The target is 3-hydroxyacyl-CoA dehydrogenase type-2-like from *Bombus*, possibly one domain of it, and its sequence is: MSLPVVSKASQWSPVRLEKDVLESIECAKAKFGGVNVLINSAGVVGYENIYDFKNKKPHSVDLYRCVFETNVWGLFNVTRLMVGLMAKNKPDSNQQRGVIINLSSMMAYEPPPGLVAYGATKSAVSGMTIPLARGLASQGIRVITICPGYIDSPMTGVLVLQLVCNV
The starting binder, a 73-residue minibinder, is: HPFSSYSRFFVIMFKLENDNEDDLEEVLAAIDEIEEDYLEAFPDTPEAEAVRRVFPAVKAAILEIFRELRRGR

The predicted pose of the binder on its target:
């Protein structure tokens, strides 16, 4: 029986440290004999305005660091380590070895002001998608970014998600 | 009120094969469990509404990948 391997973030995301990511990859390899789907969830959502005028406090550095190190670095780190395993897969009949699905934005359409750090990480994830897709295409590895209301795949087509602006 | 630095960032790794619908259903169920765990931690926030929109999109993408595997055999 093949079951998904899930790595949950903690105070310092387990995706931040190479050793923790490699352990998750080895667990998945042992369970499945390989991995052909990687989903990078955008997990950390911190609400804090750039400045709190009522309390005269600027945005916390720690919250900013947490959001970026999890959502941007963590996604990059897992991806850079996983593609080596995916490249060893047998290609299917469409010459595909794997697919990476990145969650770019849960708030892409109308982010509130308190999601300034989180919103910035969404742009960073979207900015990585096309270079990653182009760099991995020769290995048959697709990179798909999911943004509520739009899915873009630069190599294989565009999946259009339901627009979520009314929810 | 900012969220805690603790988060529920998930990395999901699995192998999907063209005729293995039982594995597909288990993956989709695991994604539902992850969504439920996240929503229980942050039940009444704007972030919870975004989560409710994103996870169906993830499942739709997985279903499209599965359809492609079946077409390519």
């Amino acid at each position: 029986m093949s079951l998904p391997v899930v790595s949950k973030a903690s105070q310092w995301s387990p995706v931040r440290l190479e050793k923790d990511v490699l352990e998750s990859i080895e667990c998945a390899k042992a369970k499945f004999g390989g991995v052909n789907v990687l989903i990078n969830s955008a997990g950390v959502v911190g609400y804090e305005n750039i400045y709190d005028f009522k309390n005269k406090k600027p945005h916390s550095v720690d919250l900013y660091r947490c959001v970026f190190e999890t959502n941007v670095w963590g996604l990059f780190n897992v991806t850079r380590l996983m593609v080596g395993l995916m490249a060893k897969n047998k290609p299917d009949s469409n010459q595909q070895r794997g697919v990476i699905i990145n969650l770019s934005s849960m708030m892409a359409y109308e982010p509130p002001p308190g999601l300034v750090a989180y919103g910035a990480t969404k742009s960073a994830v979207s900015g990585m998608t096309i270079p990653l897709a182009r760099g991995l295409a020769s290995q048959g590895i697709r990179v798909i970014t999911i943004c509520p209301g739009y899915i873009d795949s630069p190599m294989t087509g565009v999946l259009v998600l339901q627009l979520v602006c009314n929810v | 009120h900012p969220f805690s630095s603790y988060s529920r960032f998930f990395v999901i790794m699995f192998k999907l094969e063209n005729d293995n619908e039982d594995d597909l259903e288990e993956v989709l169920a695991a994604i539902d469990e992850i969504e439920e765990d996240y929503l229980e931690a942050f039940p009444d926030t704007p972030e919870a509404e975004a989560v409710r929109r994103v996870f169906p999109a993830v499942k739709a993408a997985i279903l499209e990948i599965f359809r492609e595997l079946r077409r390519g055999r």
Every structure, contact and binding effect below was computed from modelled complexes, not measured, so read each as a prediction.

The first mutant carried K to E at position 15, I to V at position 34 and R to K at position 53. In the starting binder, K15 sat in a loop against the target's G34, I34 on the first helix rested on V6, and R53 on the second helix made only light contact with M106, P148 and V164. The predicted effect was negative, so the starting binder remained the incumbent. The model gave no dependable placement for the mutant, so its contacts cannot explain the result or separate the three mutations.

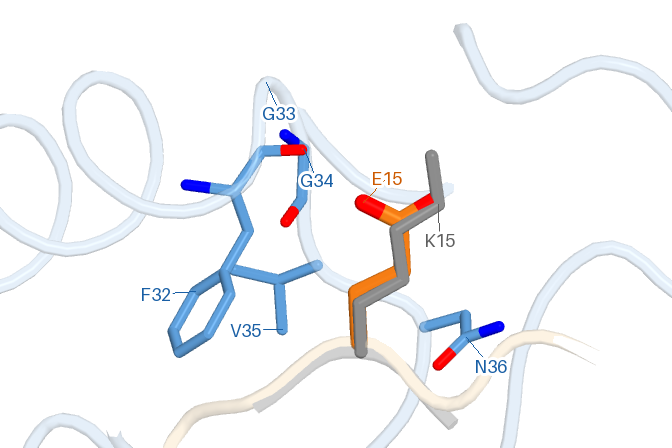
Close-up of K to E at position 15 (old side chain gray, new one orange), with target residues F32, G33, G34, V35 and N36 in blue. The close-ups each come from a single predicted structure, whose polar contacts are dashed; the text goes by what most predictions agree on, which may be fewer bonds.

Next came M to A at position 13, Y to R at position 38 and R to A at position 53. M13, on the binder's strand, filled a greasy patch of the target formed by S24, I25, A28, V35 and M82. Y38, on the first helix, lightly touched G43 and V45, and R53 was as before. The predicted effect was neutral, and the incumbent stayed. A13 reached only V35, as expected of so short a side chain, while R38 grazed S41 and A53 grazed P148. The binder also shifted, and the contacts do not show what offset the lost packing.

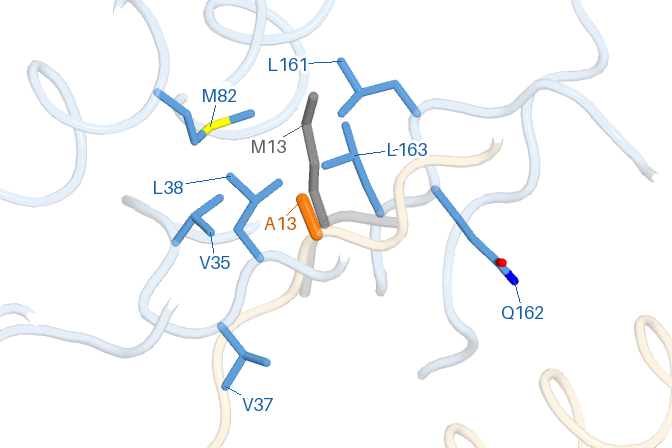
Close-up of M to A at position 13, with target residues V35, V37, L38, M82, L161, Q162 and L163.

The third mutant combined Y to R at position 38, E to N at position 47 and A to I at position 61. Y38 still had its light contacts, E47 at the start of the second helix leaned on V45, and A61, further along that helix, barely met I101 and I146. Here the predicted effect was positive, and the mutant became the incumbent. I61 now packed against I101, I144, I146 and L161, R38 hydrogen-bonded with S41, and N47 lightly touched M106 and M107. The larger greasy side chain at 61 probably suited that oily surface, though the credit is shared among three mutations.

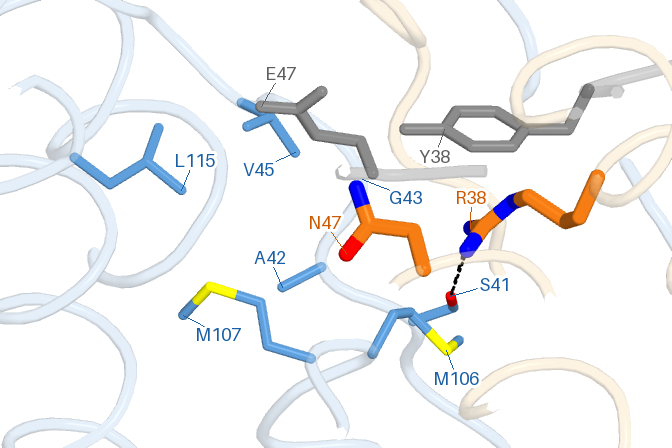
Close-up of E to N at position 47 and Y to R at position 38, with target residues S41, A42, G43, V45, M106, M107 and L115.

L to N at position 16, R to N at position 53 and I to M at position 61 followed. L16, in the loop after the strand, hydrogen-bonded to N36 through its backbone; R53 had no lasting contact; I61 held the four-residue patch just described. The predicted effect was negative, leaving the incumbent in place. N16 lost the N36 bond, N53 gained nothing, and M61 kept only I144 and I146. Weaker greasy packing at 61 may have contributed, but the binder also moved, and V54 lost its contact with L103.

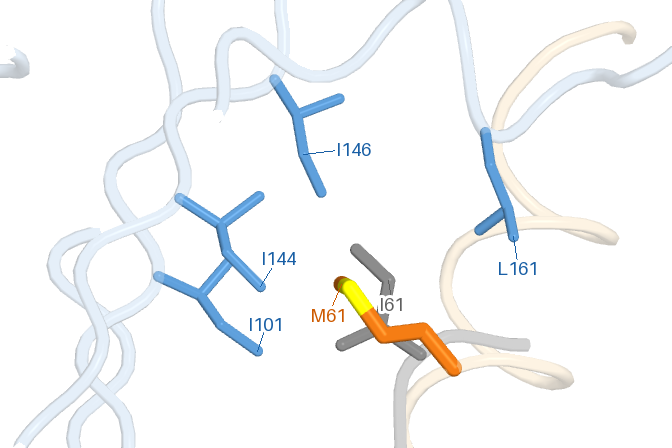
Close-up of I to M at position 61, with target residues I101, I144, I146 and L161.

Another mutant took Y to G at position 6, R to G at position 8 and K to A at position 15. All three residues lay in loops: Y6 packed on G43, R8 brushed S10 and G43, and K15 covered G34. The predicted effect was neutral, and the incumbent did not change. G8 formed a backbone pairing with G43, A15 packed on F32, and the binder's F9 gained contact with A9, while the binder's E26 lost its salt bridge with the target's K31. These gains and losses may have roughly cancelled.

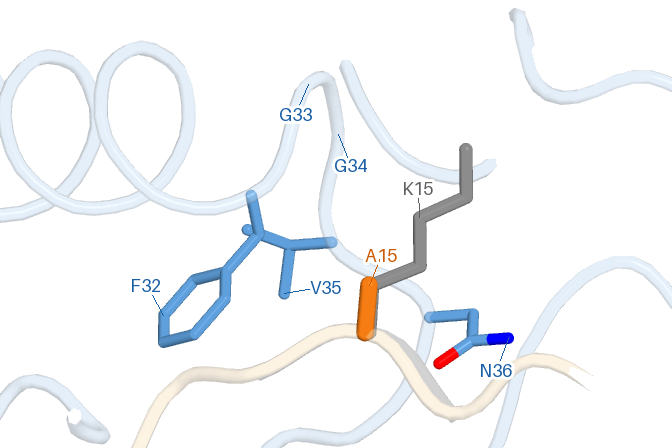
Close-up of K to A at position 15, with target residues F32, G33, G34, V35 and N36.

I to L at position 12, M to F at position 13 and G to K at position 72 were then combined. On the strand, I12 paired with I39 and packed on V6 and I39, and M13 filled its usual patch; G72, near the binder's end, touched S93 lightly. The predicted effect came out neutral, so the incumbent stood. L12 kept I39 but lost V6, F13 kept M13's contacts and added L38 and V78, and K72 held nothing steadily. The patch under position 13 apparently accepts an aromatic ring, without a visible gain in this company.

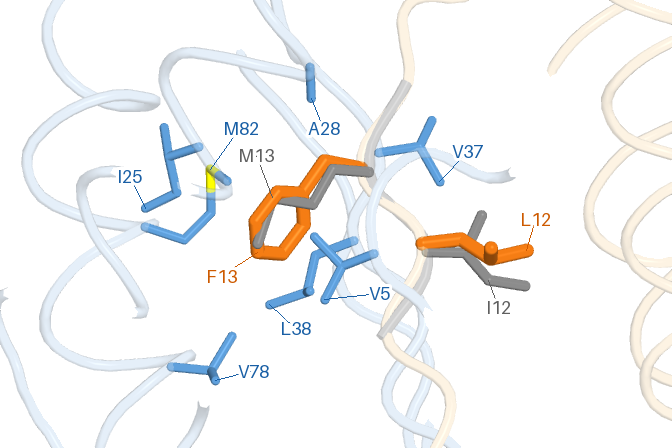
Close-up of M to F at position 13 and I to L at position 12, with target residues V5, I25, A28, V37, L38, V78 and M82.

Two mutations on the second helix came next: V to A at position 58 and I to V at position 62. V58 packed on L103, while I62 only skimmed I39 and I101. The predicted effect was positive, and this mutant became the incumbent. A58 made light contact with I101, L103 and I146, and V62 touched what I62 had. The binder shifted, with R8 pairing with G43, K15 reaching F32 and I31 packing on I39. Smaller side chains may have let the helix settle differently; the direct contacts alone do not account for the gain.

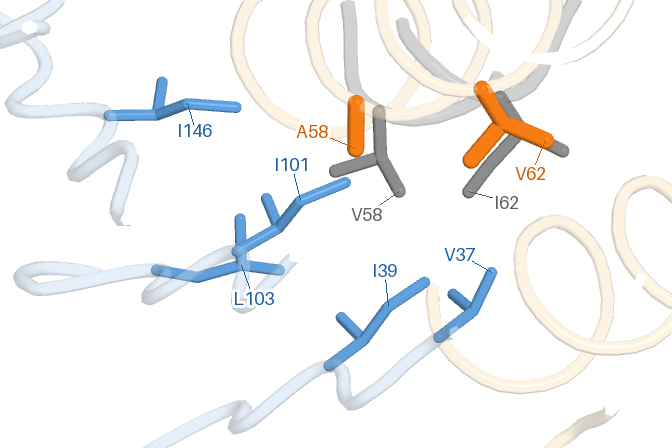
Close-up of V to A at position 58 and I to V at position 62, with target residues V37, I39, I101, L103 and I146.

The mutant after that had R to H at position 8, D to Y at position 23 and E to I at position 49. R8 paired with G43 through its backbone but sat near K8, a like charge; D23 on the first helix barely met S2; E49 on the second had no steady partner. The predicted effect was negative, and the incumbent was kept. Yet contacts increased: H8 hydrogen-bonded with S41 and S105, Y23 packed on M1 and F32, and I49 on Y109. Nothing in these contacts explains the decline, a reminder that more contacts need not mean a better prediction.

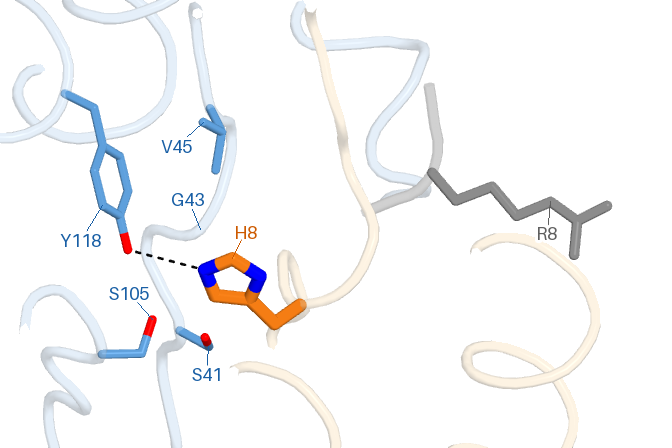
Close-up of R to H at position 8, the old binder laid onto the new pose, with target residues S41, G43, V45, S105 and Y118.

K to Q at position 15, I to Y at position 31 and N to V at position 47 were tried together. K15 packed on F32 and G34, I31 on I39, and N47 on M107. This time the predicted effect was strongly negative, and the incumbent remained. The mutant had no reliable modelled placement, so no new contacts can be read and no single mutation can be blamed.

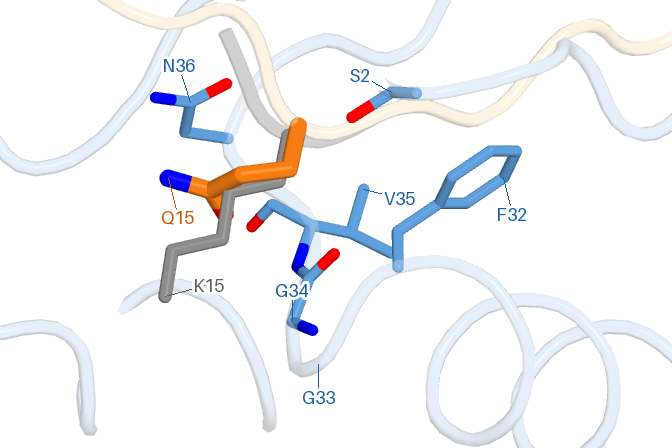
Close-up of K to Q at position 15, with target residues S2, F32, G33, G34, V35 and N36.

Then came S to D at position 4, F to W at position 9 and L to I at position 16. S4 lightly touched V45, G46 and Y47. F9, just before the strand, was deeply engaged, pairing with A9 and packing on V15, N40, S41, A42, T70, G74 and L75. L16 bonded to N36 and packed on V37. The predicted effect was negative, with no change of incumbent. W9 kept only V15, A42 and T70, D4 lost its contacts, and I16 held both of L16's. The larger tryptophan possibly fitted the F9 site less well.

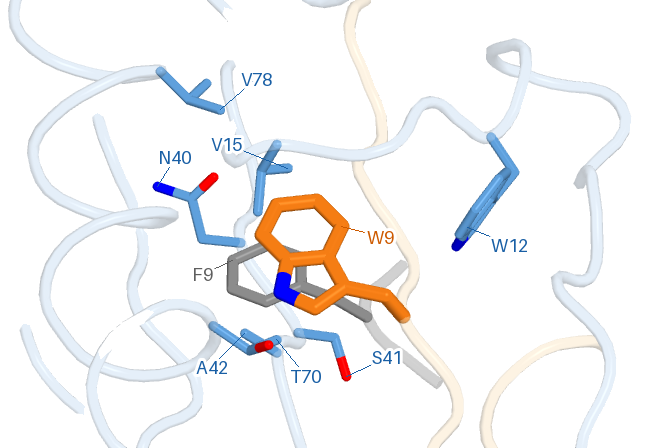
Close-up of F to W at position 9, with target residues W12, V15, N40, S41, A42, T70 and V78.

A pair followed: L to N at position 16 and E to K at position 68. L16 had the contacts just described, and E68, late in the second helix, formed a salt bridge with R142. The predicted effect was strongly negative, so the incumbent held. No trustworthy placement emerged for the mutant. Reversing the charge at 68 would set lysine against the target's arginine, a likely penalty, but the change at 16 cannot be excluded.

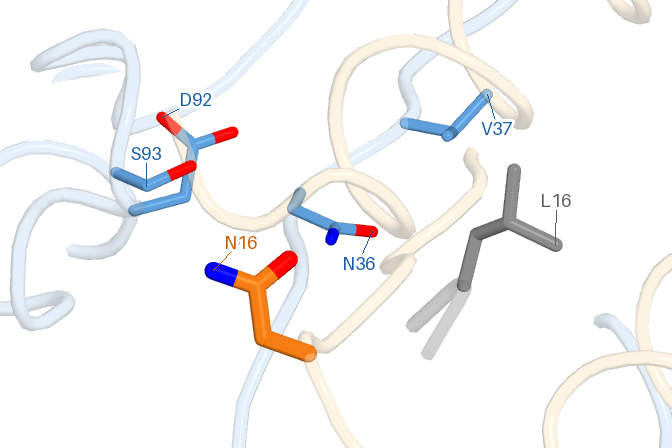
Close-up of L to N at position 16, the mutant laid onto the earlier design's pose, with target residues N36, V37, D92 and S93.

R to G at position 8, K to R at position 15 and N to D at position 47 made up another mutant. R8 paired with G43 near the like-charged K8, K15 packed on F32 and G34, and N47 on M107. The predicted effect was neutral, and the incumbent stayed on. G8 kept only light contacts, R15 held F32 and G34 and added a hydrogen bond to the backbone of F32, and D47 merely grazed S105, M107 and Y118. The gain at 15 may have been offset by the weaker contact at 47.

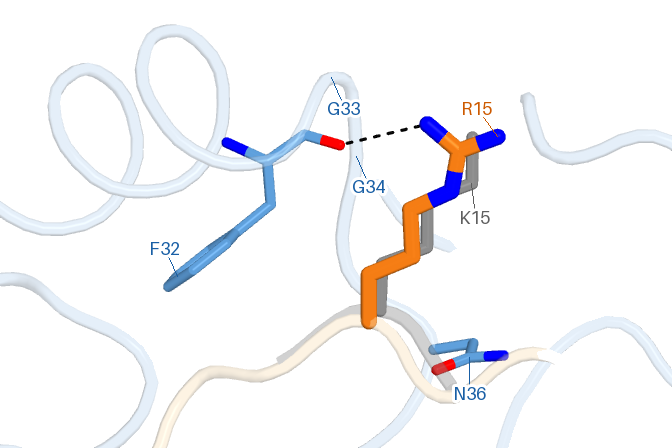
Close-up of K to R at position 15, with target residues F32, G33, G34 and N36.

The following mutant joined S to P at position 7, F to L at position 9 and M to A at position 13. S7 made light loop contacts from A9 to V44, F9 was still deeply engaged, and M13 filled its greasy patch. The predicted effect was negative, and the incumbent was retained. L9 kept V15, A42 and G74, A13 kept only V35, and P7 grazed V44 and T70. Two smaller side chains probably left greasy surface less well covered, although the binder also shifted.

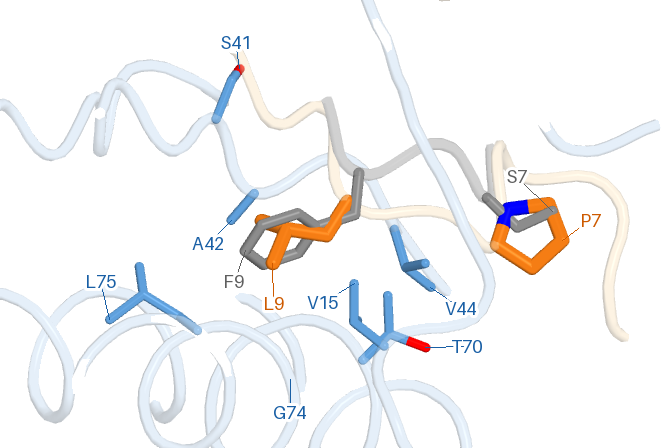
Close-up of F to L at position 9 and S to P at position 7, with target residues V15, S41, A42, V44, T70, G74 and L75.

K to F at position 15, L to R at position 16 and G to A at position 72 were introduced together. K15 lay on F32 and G34, L16 bonded to N36 and packed on V37, and G72 grazed S93. The predicted effect was strongly negative, and the incumbent survived. F15 lost K15's packing, R16 lost V37 but hydrogen-bonded to the backbone of F32, and A72 bonded to S93. A charged side chain is a poor replacement for leucine beside V37, which may be part of the reason.

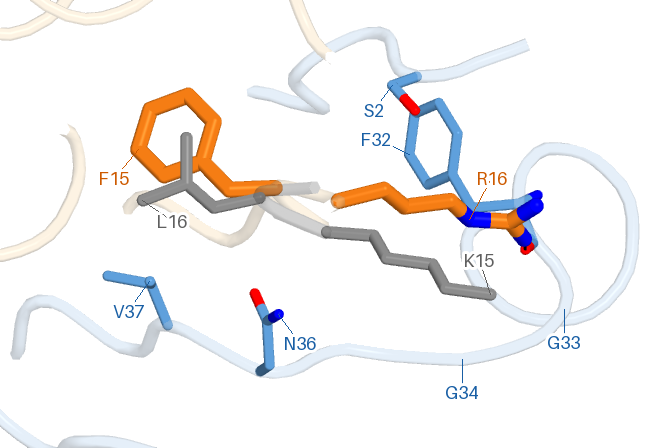
Close-up of K to F at position 15 and L to R at position 16, with target residues S2, F32, G33, G34, N36 and V37.

Three strand mutations came next: F to M at position 10, V to H at position 11 and M to Y at position 13. F10 paired with S41 and packed on V6 and K8, V11 paired with S7 and packed on V78, and M13 paired with V5 above its greasy patch. The predicted effect was negative, so the incumbent was unchanged. Y13 kept most of that patch and added hydrogen bonds, but the strand's backbone partners changed, with H11 now pairing with S13. That rearrangement may have cost more than the new contacts returned.

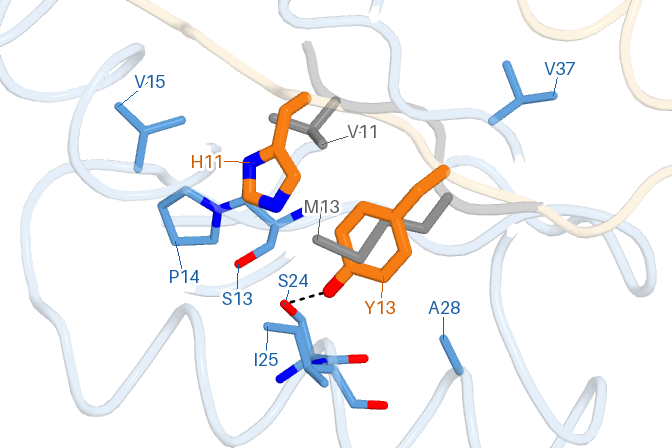
Close-up of M to Y at position 13 and V to H at position 11, with target residues S13, P14, V15, S24, I25, A28 and V37.

R to G at position 8 and K to R at position 15 then returned, now with G to S at position 72. R8 sat near K8, K15 packed on F32 and G34, and G72 skimmed S93. The predicted effect was positive, and the mutant became the incumbent. R15 packed on F32, G33 and G34 and hydrogen-bonded to the backbone of G33; G8 and S72 made only light contacts. Removing the like charge near K8 may have helped. The first two mutations had been neutral alongside D47, so the gain may depend on S72, on keeping N47, or on both.

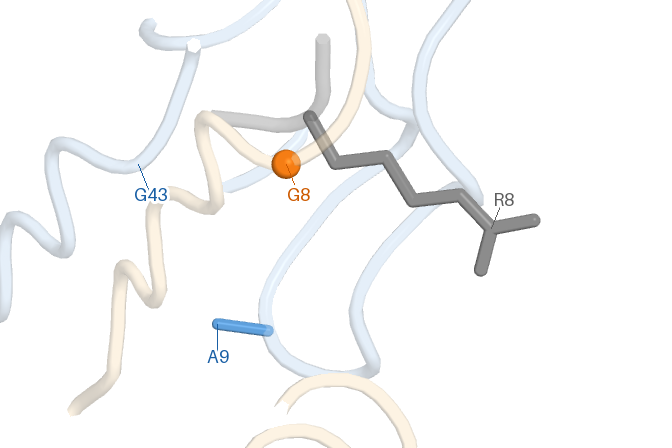
Close-up of R to G at position 8, with target residues A9 and G43.

A further mutant had F to L at position 9, M to A at position 13 and L to K at position 69. F9 packed on V15, N40, A42, T70, N71, G74 and L75, M13 on its patch, and L69, near the end of the second helix, lightly touched N36 and D92. The predicted effect was strongly negative, and the incumbent stayed. L9 merely grazed S7, K8, A9 and S41, and A13 kept only V35. K69 gained a salt bridge with D92, which evidently did not make up for the loss, probably of greasy packing.

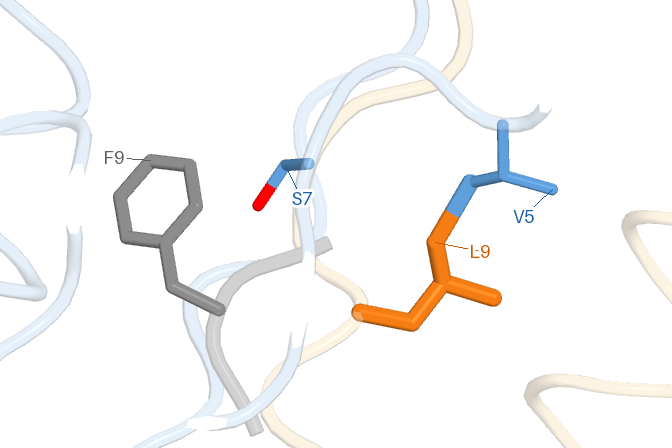
Close-up of F to L at position 9, the old binder laid onto the new pose, with target residues V5 and S7.

The best design overall was therefore the mutant with G8, R15 and S72, built on the earlier gains at positions 38, 47, 58, 61 and 62. Its predicted effect relative to the starting binder was strongly positive, and its modelled interface was confident: HPFSSYSGFFVIMFRLENDNEDDLEEVLAAIDEIEEDRLEAFPDTPNAEAVRRVFPAAKAIVLEIFRELRRSR

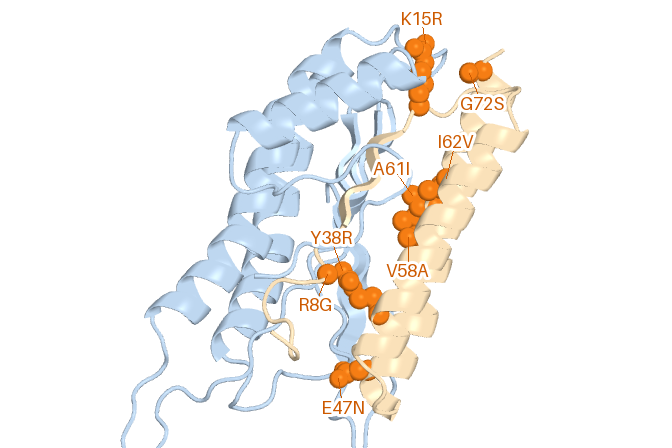
The whole final complex, target in pale blue and binder in pale orange, with the side chains that differ from the start as orange spheres.

The predictions favor a binder whose strand pairs with the target's N36 to S41 while greasy side chains fill the pockets on either side. Position 9 favors phenylalanine: every mutant with tryptophan or leucine there fared worse, though always in company. Position 13 favors a sizeable greasy residue; methionine and phenylalanine both served, while alanine was neutral once and part of two declines. Leucine is the safest choice at 16, since asparagine, isoleucine and arginine all appeared in losing mutants.

On the second helix, isoleucine at 61 suits the oily surface of I101, I144 and I146, with small residues at 58 and 62. Glutamate at 68 should stay opposite R142. At 15, arginine looks best beside F32 and the glycines, and alanine was tolerated, but glutamate, glutamine and phenylalanine all came with losses. Glycine at 8 avoids a like charge near K8. Arginine at 38 and asparagine at 47 belong to the best design, though neither was tested alone.

What to avoid, on these predictions, is shrinking the greasy anchors, reversing the charge at 68, or trusting a new salt bridge or a longer list of contacts to make up for lost packing.